Designing a nanobody against a peptidyl-prolyl cis-trans isomerase

The surface this nanobody covers is a patch of strands, loops and helices on a peptidyl-prolyl cis-trans isomerase from Leyella lascolaii. Aromatic and aliphatic side chains lie there alongside charged ones. All structures and outcomes here are computed predictions, judged at the binding interface, and none is measured.

Target sequence: MNRKEVYRRQNESFMARMADGEGVRELEGGVLYKVLAEGSGSVVAGPRSIVTVHYTGTLVSGTVFDDSRVRPCPEAFRVDTLIEGLRTALCHMRSGDRWQVFVPWQKGYGRKASGDIPGCSALVFDIELINVE

Starting nanobody: EVQLAESGGGLVEPGGSLRLSCAASGRSIIFYPMGWGRQAPGKQRELVATISSLGSTNYVDSVKGRFTISRDNAKNTVYLQMNSLKPEDTAVYYCNAQRAGILAYVYNSWGQGTQVTVSS

Structure prediction before any mutation:
Amino acid sequence: MNRKEVYRRQNESFMARMADGEGVRELEGGVLYKVLAEGSGSVVAGPRSIVTVHYTGTLVSGTVFDDSRVRPCPEAFRVDTLIEGLRTALCHMRSGDRWQVFVPWQKGYGRKASGDIPGCSALVFDIELINVE
Amino acid sequence: EVQLAESGGGLVEPGGSLRLSCAASGRSIIFYPMGWGRQAPGKQRELVATISSLGSTNYVDSVKGRFTISRDNAKNTVYLQMNSLKPEDTAVYYCNAQRAGILAYVYNSWGQGTQVTVSS
């Protein structure tokens, strides 16, 4: 079994283990989440909404590939420009929510490497939804 | 929408040193992994050095130990210190900004390039 296939199976096994985790719930497409903090907002994002977030993204190894929290400002994105797994999660979140989101590789970047993210990576986000417009 | 402008290229003798600079504008580089690529005549452009938004560096074997990438986020500038230059290092050097991790489509932004020529 080559290195790429070993890595893919490690990432798939990670998702299977997280699915059994305490407080972990499942969304469409195998996206998983755990609530870290509940917000008080009433607005739910749609695909064309602009969301303002703070996030930290990690690989299953624990390697941080991006962290908005080391920068001075939260970041705004239109939901439909985000990877599919985050689009799914954000459309279920309310303003003020902070979730740990587990994105299977099929809903992240798929089989192709993207920058420092290897192909077939599950992605772990600690994401805080600050505002929805 | 980050714009990149390279400078510091030139003609240098083998064994010499050059320091390339990349001035970024439009957005702060704190949001971007940065890098330097090079393209020699008739060859594909290759990334030779990268530095993450958190400061972690990586190099291709052919430049490891000779080249050092660094970033100065306050000046919105990335540098490539090139030591012990060889004729094989002759190329146009391009600054690179990547964005990954949350966007479905990863953009690569490249500068216009600066020529480095190593010849006796």

Residues are numbered sequentially along each chain, with no antibody numbering scheme. The binder's CDR3 loop lies against the target's Y55, F77, T81, L82, I83, L86, Y109 and S114, while CDR1 and CDR2 reach V64, V70, R71, P72 and E75. Each step makes one or more replacements in the baseline, the best design so far.

Step 1. Binder A104, in CDR3, makes a backbone-to-backbone hydrogen bond with target T81. Will A to F at position 104 let the binder engage the target more strongly? Prediction: no, about as strongly. The bond survives and the ring rests on T81, but binder I30 loses target R71 and binder L54 loses target V70. The gain and losses may cancel. The baseline stays.

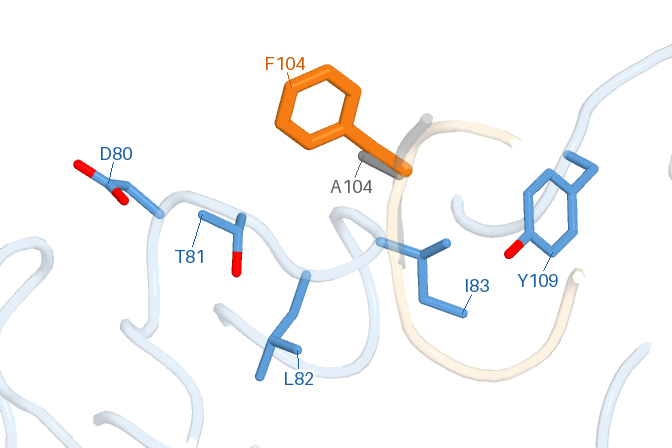
A to F at position 104 near target T81, L82 and Y109, with the old side chain gray, the new one orange and target residues blue. Only one of the repeated predictions is pictured each time, with dashes for its possible hydrogen bonds; the discussion ignores those that don't recur across predictions.

Step 2. Binder I30, in CDR1, lies against target R71 and P72. After I to T at position 30, is the binder expected to bind more or less avidly? Prediction: apparently neither, and the baseline is kept. The threonine makes no lasting contact. Binder R27 now forms a salt bridge with target E75, though close to the like-charged R71. Binder F31 trades target R71 for V64, and binder L54 leaves V64 and V70. This edge seems able to rearrange at little cost.

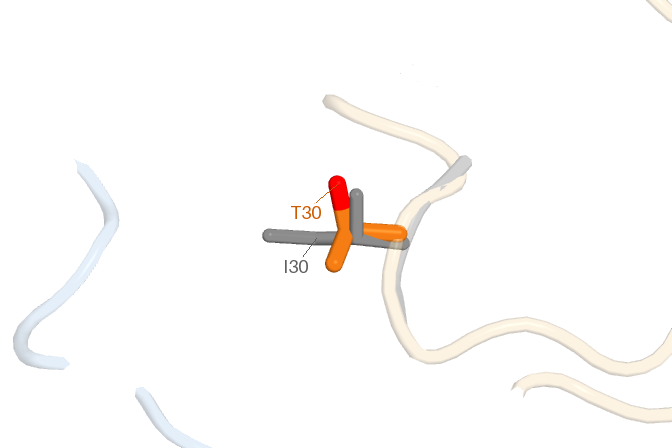
I to T at position 30, with the old binder laid onto the new pose and no target residue near enough to draw.

Step 3. Binder L103, in CDR3, touches target F77 and T81, and its backbone hydrogen-bonds to Y109. Does L to F at position 103 help, hurt or make no difference? Prediction: it hurts, and is dropped. The binder can no longer be placed reliably on the target. A rigid ring may be too bulky here.

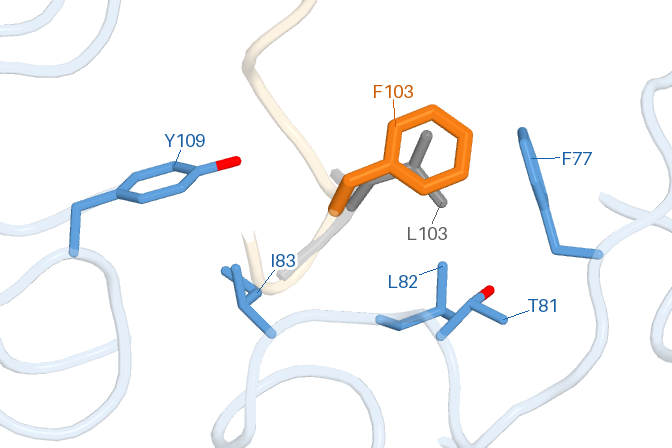
L to F at position 103, with target F77, T81 and Y109.

Step 4. In CDR3, binder A100 only grazes target D66, Y109 and S114, while A104 bonds to the backbone of T81. What is the verdict on A to K at position 100 with A to I at position 104? Prediction: detrimental, so both alanines stay. The modelled complex becomes uncertain. Position 104 accepted a larger residue in step 1, which casts suspicion on the lysine, but neither replacement is tested alone.

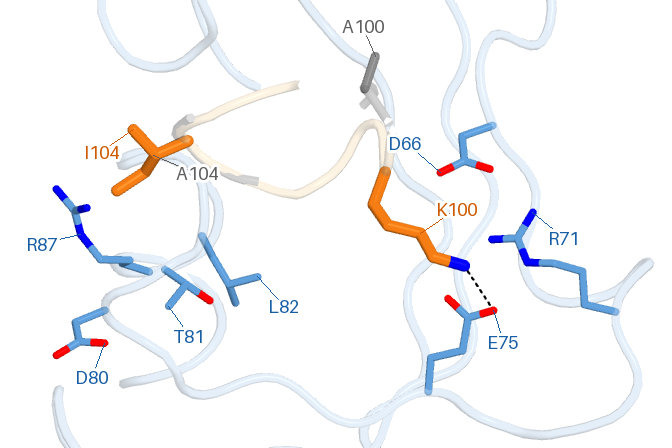
A to K at position 100 and A to I at position 104, with target D66, R71, E75 and T81.

Step 5. The backbones of binder G101 and L103, both in CDR3, hydrogen-bond to target Y109, and L103 also meets F77 and T81. Gain, loss or no change from G to W at position 101 with L to K at position 103? Prediction: a loss, and the pair is discarded. No dependable binding arrangement emerges. The large ring could crowd the loop, or the positive charge could be unsuitable, and this step cannot separate the two.

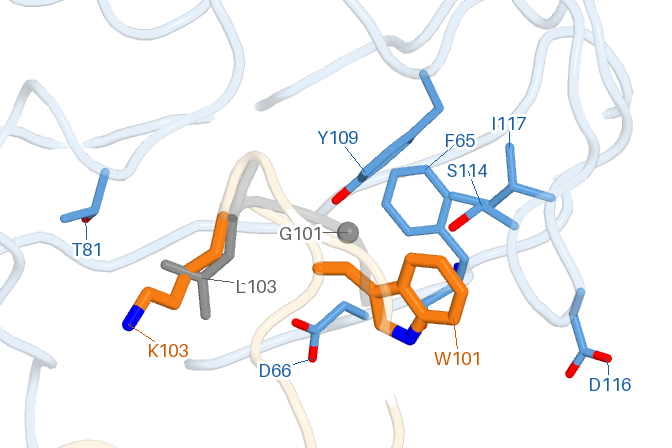
G to W at position 101 and L to K at position 103, with target F65, D66, T81 and Y109.

Step 6. Binder G101 reaches target Y109 through its backbone alone. Does G to K at position 101 make a better binder than the baseline? Prediction: no, a poorer one, whose position on the target is unclear. Glycine takes little room and permits unusual backbone angles, and the loop may rely on either property. G101 stays.

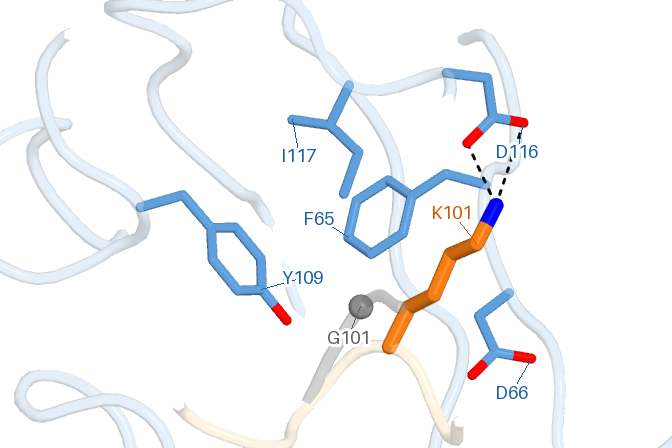
G to K at position 101, with target F65, D66 and Y109.

Step 7. Binder F31, in CDR1, rests against target R71 and E75, and G101 bonds to Y109. Will F to N at position 31 with G to S at position 101 strengthen the binder's hold? Prediction: no, it weakens it, and neither is kept. There is no trustworthy placement from which to read contacts. Lost aromatic packing, reduced loop freedom or both could be responsible.

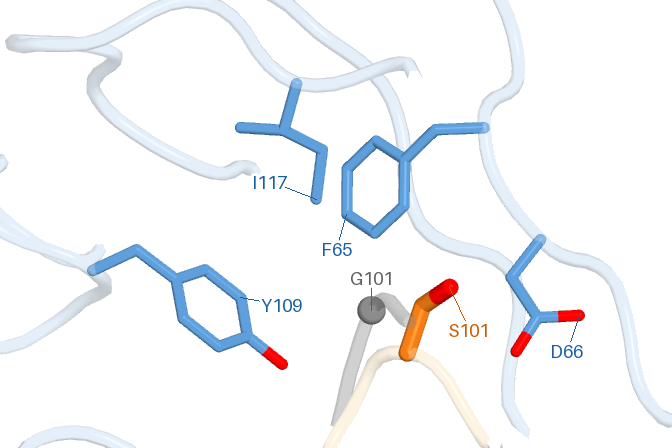
G to S at position 101, with target F65, D66 and Y109.

Step 8. Binder L103 sets its side chain against target F77 and T81. After L to G at position 103, is binding expected to be more or less avid? Prediction: less avid, it seems, so the baseline holds. The binder finds no well-defined position. Removing the side chain probably gives up the contact with F77 and loosens the loop.

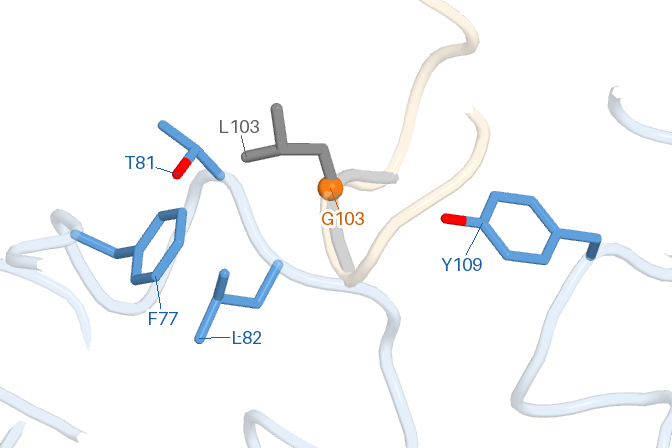
L to G at position 103, with target F77, T81 and Y109.

Step 9. The ring of binder F31 lies along target R71 and E75. How does F to N at position 31 rate on its own: helpful, harmful or neutral? Prediction: harmful, and it is set aside. The complex is again poorly defined, perhaps because a small polar amide cannot replace a broad ring. This replacement could account for step 7 by itself, so the effect of serine at 101 remains unknown.

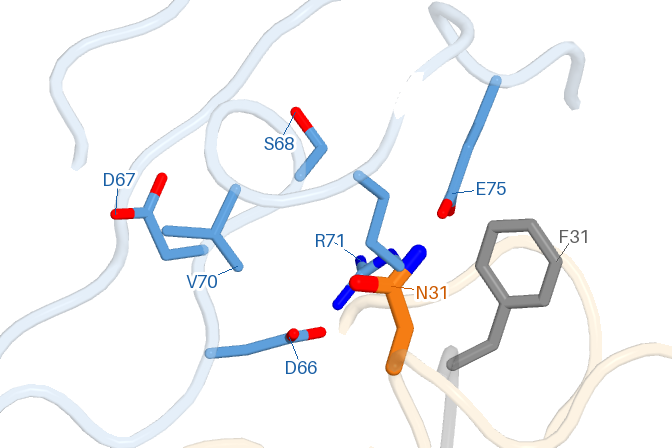
F to N at position 31, laid onto the earlier design's pose, with target D66, V70, R71 and E75.

Step 10. Binder L103 contacts target F77 and T81 and bonds to Y109. What is the verdict on its isomer, L to I at position 103? Prediction: detrimental, so leucine stays in the baseline. No convincing complex forms in the model. Isoleucine branches right beside the backbone, which suggests that shape matters here more than hydrophobicity.

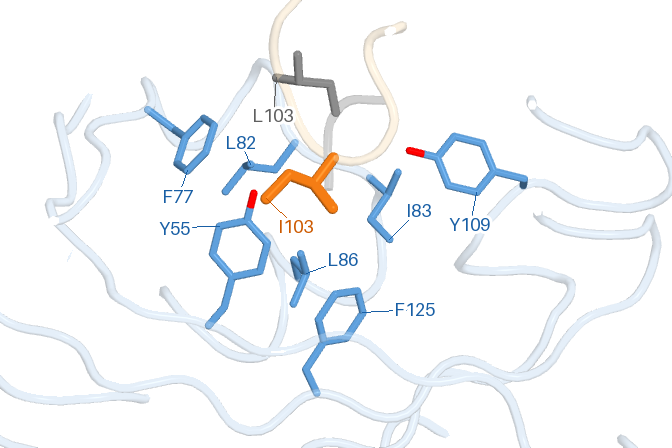
L to I at position 103, with target F77, L82 and Y109.

Step 11. Binder I102, in CDR3, sits among target Y55, F77, L82 and L86, and its backbone bonds to Y109 and to the backbone of I83. Gain, loss or no change from I to R at position 102? Prediction: a loss, and it is rejected. The binder's placement becomes unreliable. Burying a long, charged side chain in this hydrophobic pocket is likely to be costly.

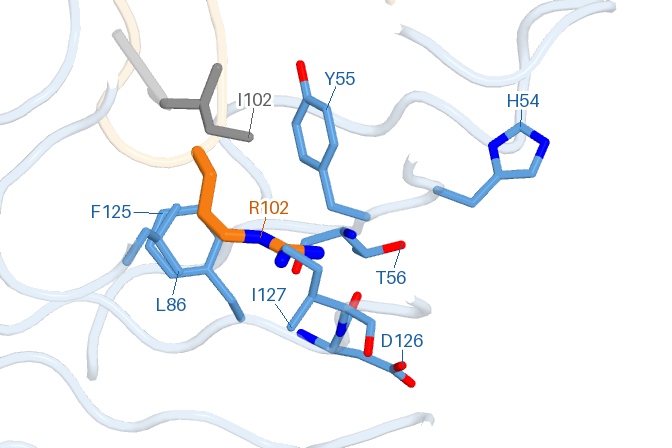
I to R at position 102, laid onto the earlier design's pose, with target Y55, L86 and F125.

Step 12. Binder L103 leans on target F77 and T81, with its backbone bonded to Y109. Does L to E at position 103 make a better binder than the baseline? Prediction: yes, a far better one, which becomes the new baseline. Glutamate keeps the F77 contact and the Y109 bond but lets go of T81, and binder I30 loses target R71. No new salt bridge appears, so the contacts do not explain the gain. Like leucine, glutamate is unbranched next to the backbone, and it may fit similarly while offering a charged tip to water.

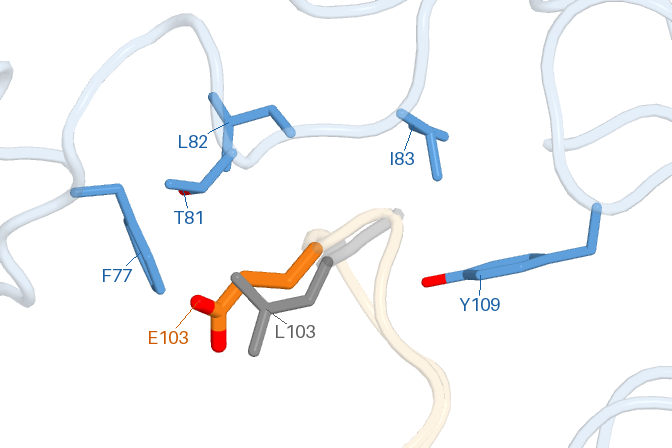
L to E at position 103, with target F77, T81 and Y109.

Step 13. Binder S53, in CDR2, has no stable partner on the target. Binder R99, in CDR3, now hydrogen-bonds to target Y55 and forms salt bridges with D66 and E75, but lies near the positive R71. Will S to G at position 53 with R to Y at position 99 let the binder engage more strongly? Prediction: yes, more strongly, and both join the baseline. The G53 backbone bonds to target D116, while Y99 hydrogen-bonds to Y55 and D66 and rests against D66. Binder F31 moves from target R71 onto V64, F65 and D66, binder L54 leaves V64, and binder Q98 leaves G115. Relief of charge repulsion and a closer CDR2 backbone may outweigh the lost salt bridges, though neither replacement can be credited alone.

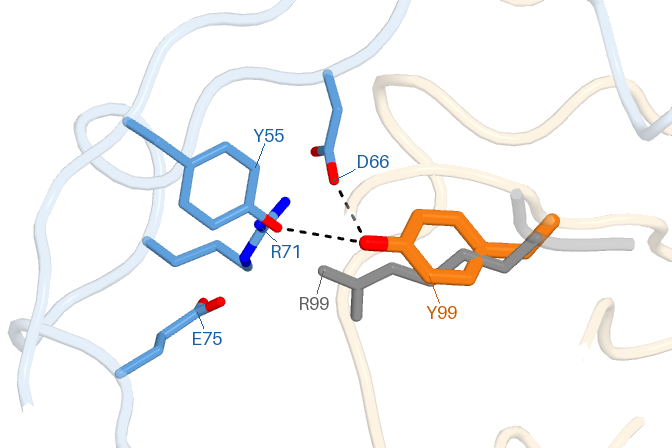
R to Y at position 99, with target Y55, D66, R71 and E75.

Step 14. Binder I102 occupies the pocket of target Y55, F77, L82 and L86, with backbone bonds to I83 and Y109. After I to L at position 102, is the binder expected to bind more or less avidly? Prediction: less avidly, it seems, so isoleucine stays. Leucine keeps all these contacts and also reaches target F125, which leaves the decline unexplained. Isoleucine's shape may simply fit with less strain.

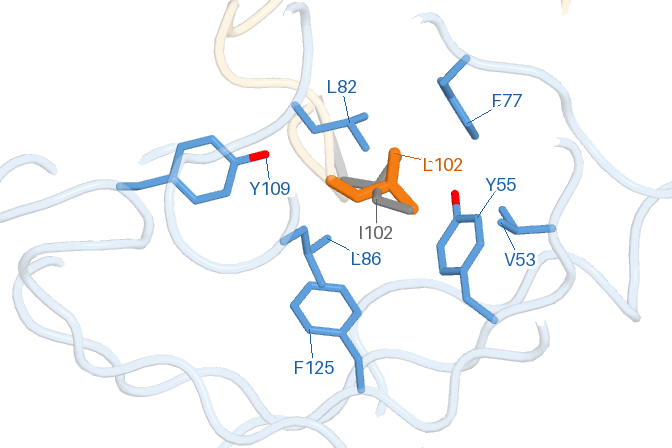
I to L at position 102, with target Y55, F77, L82, L86 and F125.

Step 15. Binder P33, in CDR1, lies against the target loop at G115 and D116. Does P to K at position 33 help, hurt or make no difference? Prediction: it helps greatly and enters the baseline. Lysine touches only G115, while binder I102 gains target F125 and loses its bond to Y109. These changes do not readily explain so large a gain. A positive charge near the acidic D116 or a freer backbone might contribute, but no salt bridge is seen.

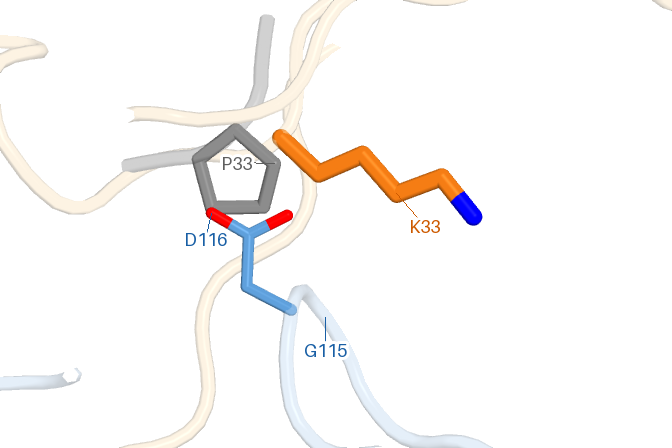
P to K at position 33, with target G115 and D116.

Step 16. Binder G101 still hydrogen-bonds to target Y109 through its backbone. What is the verdict on G to R at position 101? Prediction: detrimental, and glycine is retained. Arginine keeps the bond, touches target F77 and forms a salt bridge with E75, but comes close to the like-charged R71. Binder Y99 also loses its hold on target Y55 and D66. As with lysine earlier, a long, positive side chain seems to disturb the loop's fit.

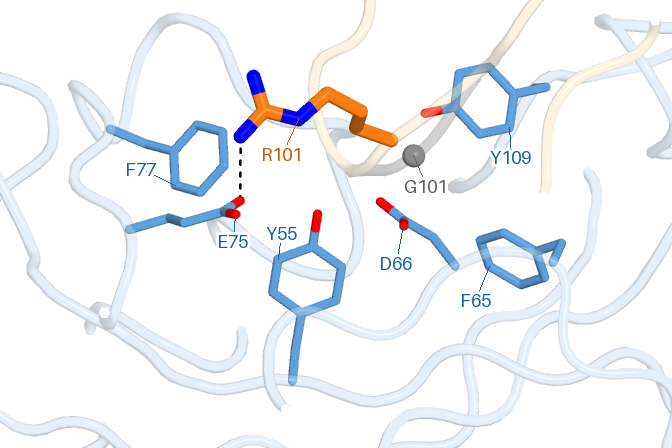
G to R at position 101, with target Y55, D66, E75 and F77.

The best design overall comes from step 15 and carries K33, G53, Y99 and E103. It is predicted to bind far better than the starting nanobody, with a confidently modelled interface.

Final sequence: EVQLAESGGGLVEPGGSLRLSCAASGRSIIFYKMGWGRQAPGKQRELVATISGLGSTNYVDSVKGRFTISRDNAKNTVYLQMNSLKPEDTAVYYCNAQYAGIEAYVYNSWGQGTQVTVSS

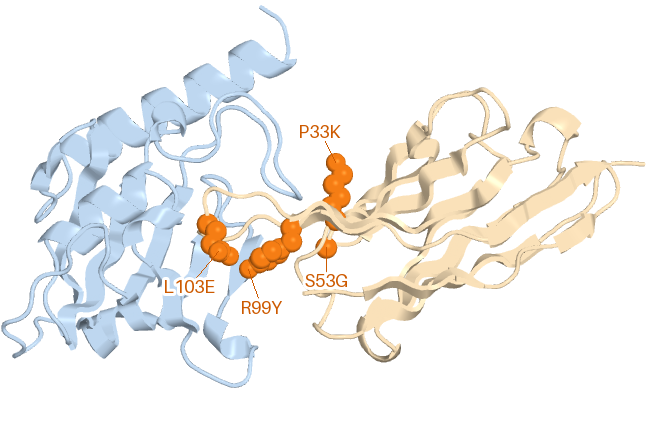
The whole final complex, with the target pale blue, the binder pale orange and the side chains that differ from the start as orange spheres.

What does this target want from a binder? The predictions favor a CDR3 that seats isoleucine at 102 among target Y55, F77, L82, L86 and F125, with backbone hydrogen bonds to T81, I83 and Y109. Around that anchor they favor glycine at 101 and glutamate at 103, against target F77. Tyrosine at 99, bonded to target Y55 and D66, is favored together with glycine at 53, bonded to D116. In CDR1 they favor phenylalanine at 31, spread over target V64 to D67 and V70, and lysine at 33 beside G115. Positions 30 and 104 each tolerate a replacement without benefit.

The predictions disfavor arginine or leucine at 102, long positive side chains at 101, asparagine at 31, and phenylalanine, isoleucine or glycine at 103. They also caution against choosing by contacts alone, since an added salt bridge or hydrophobic contact can accompany weaker predicted binding.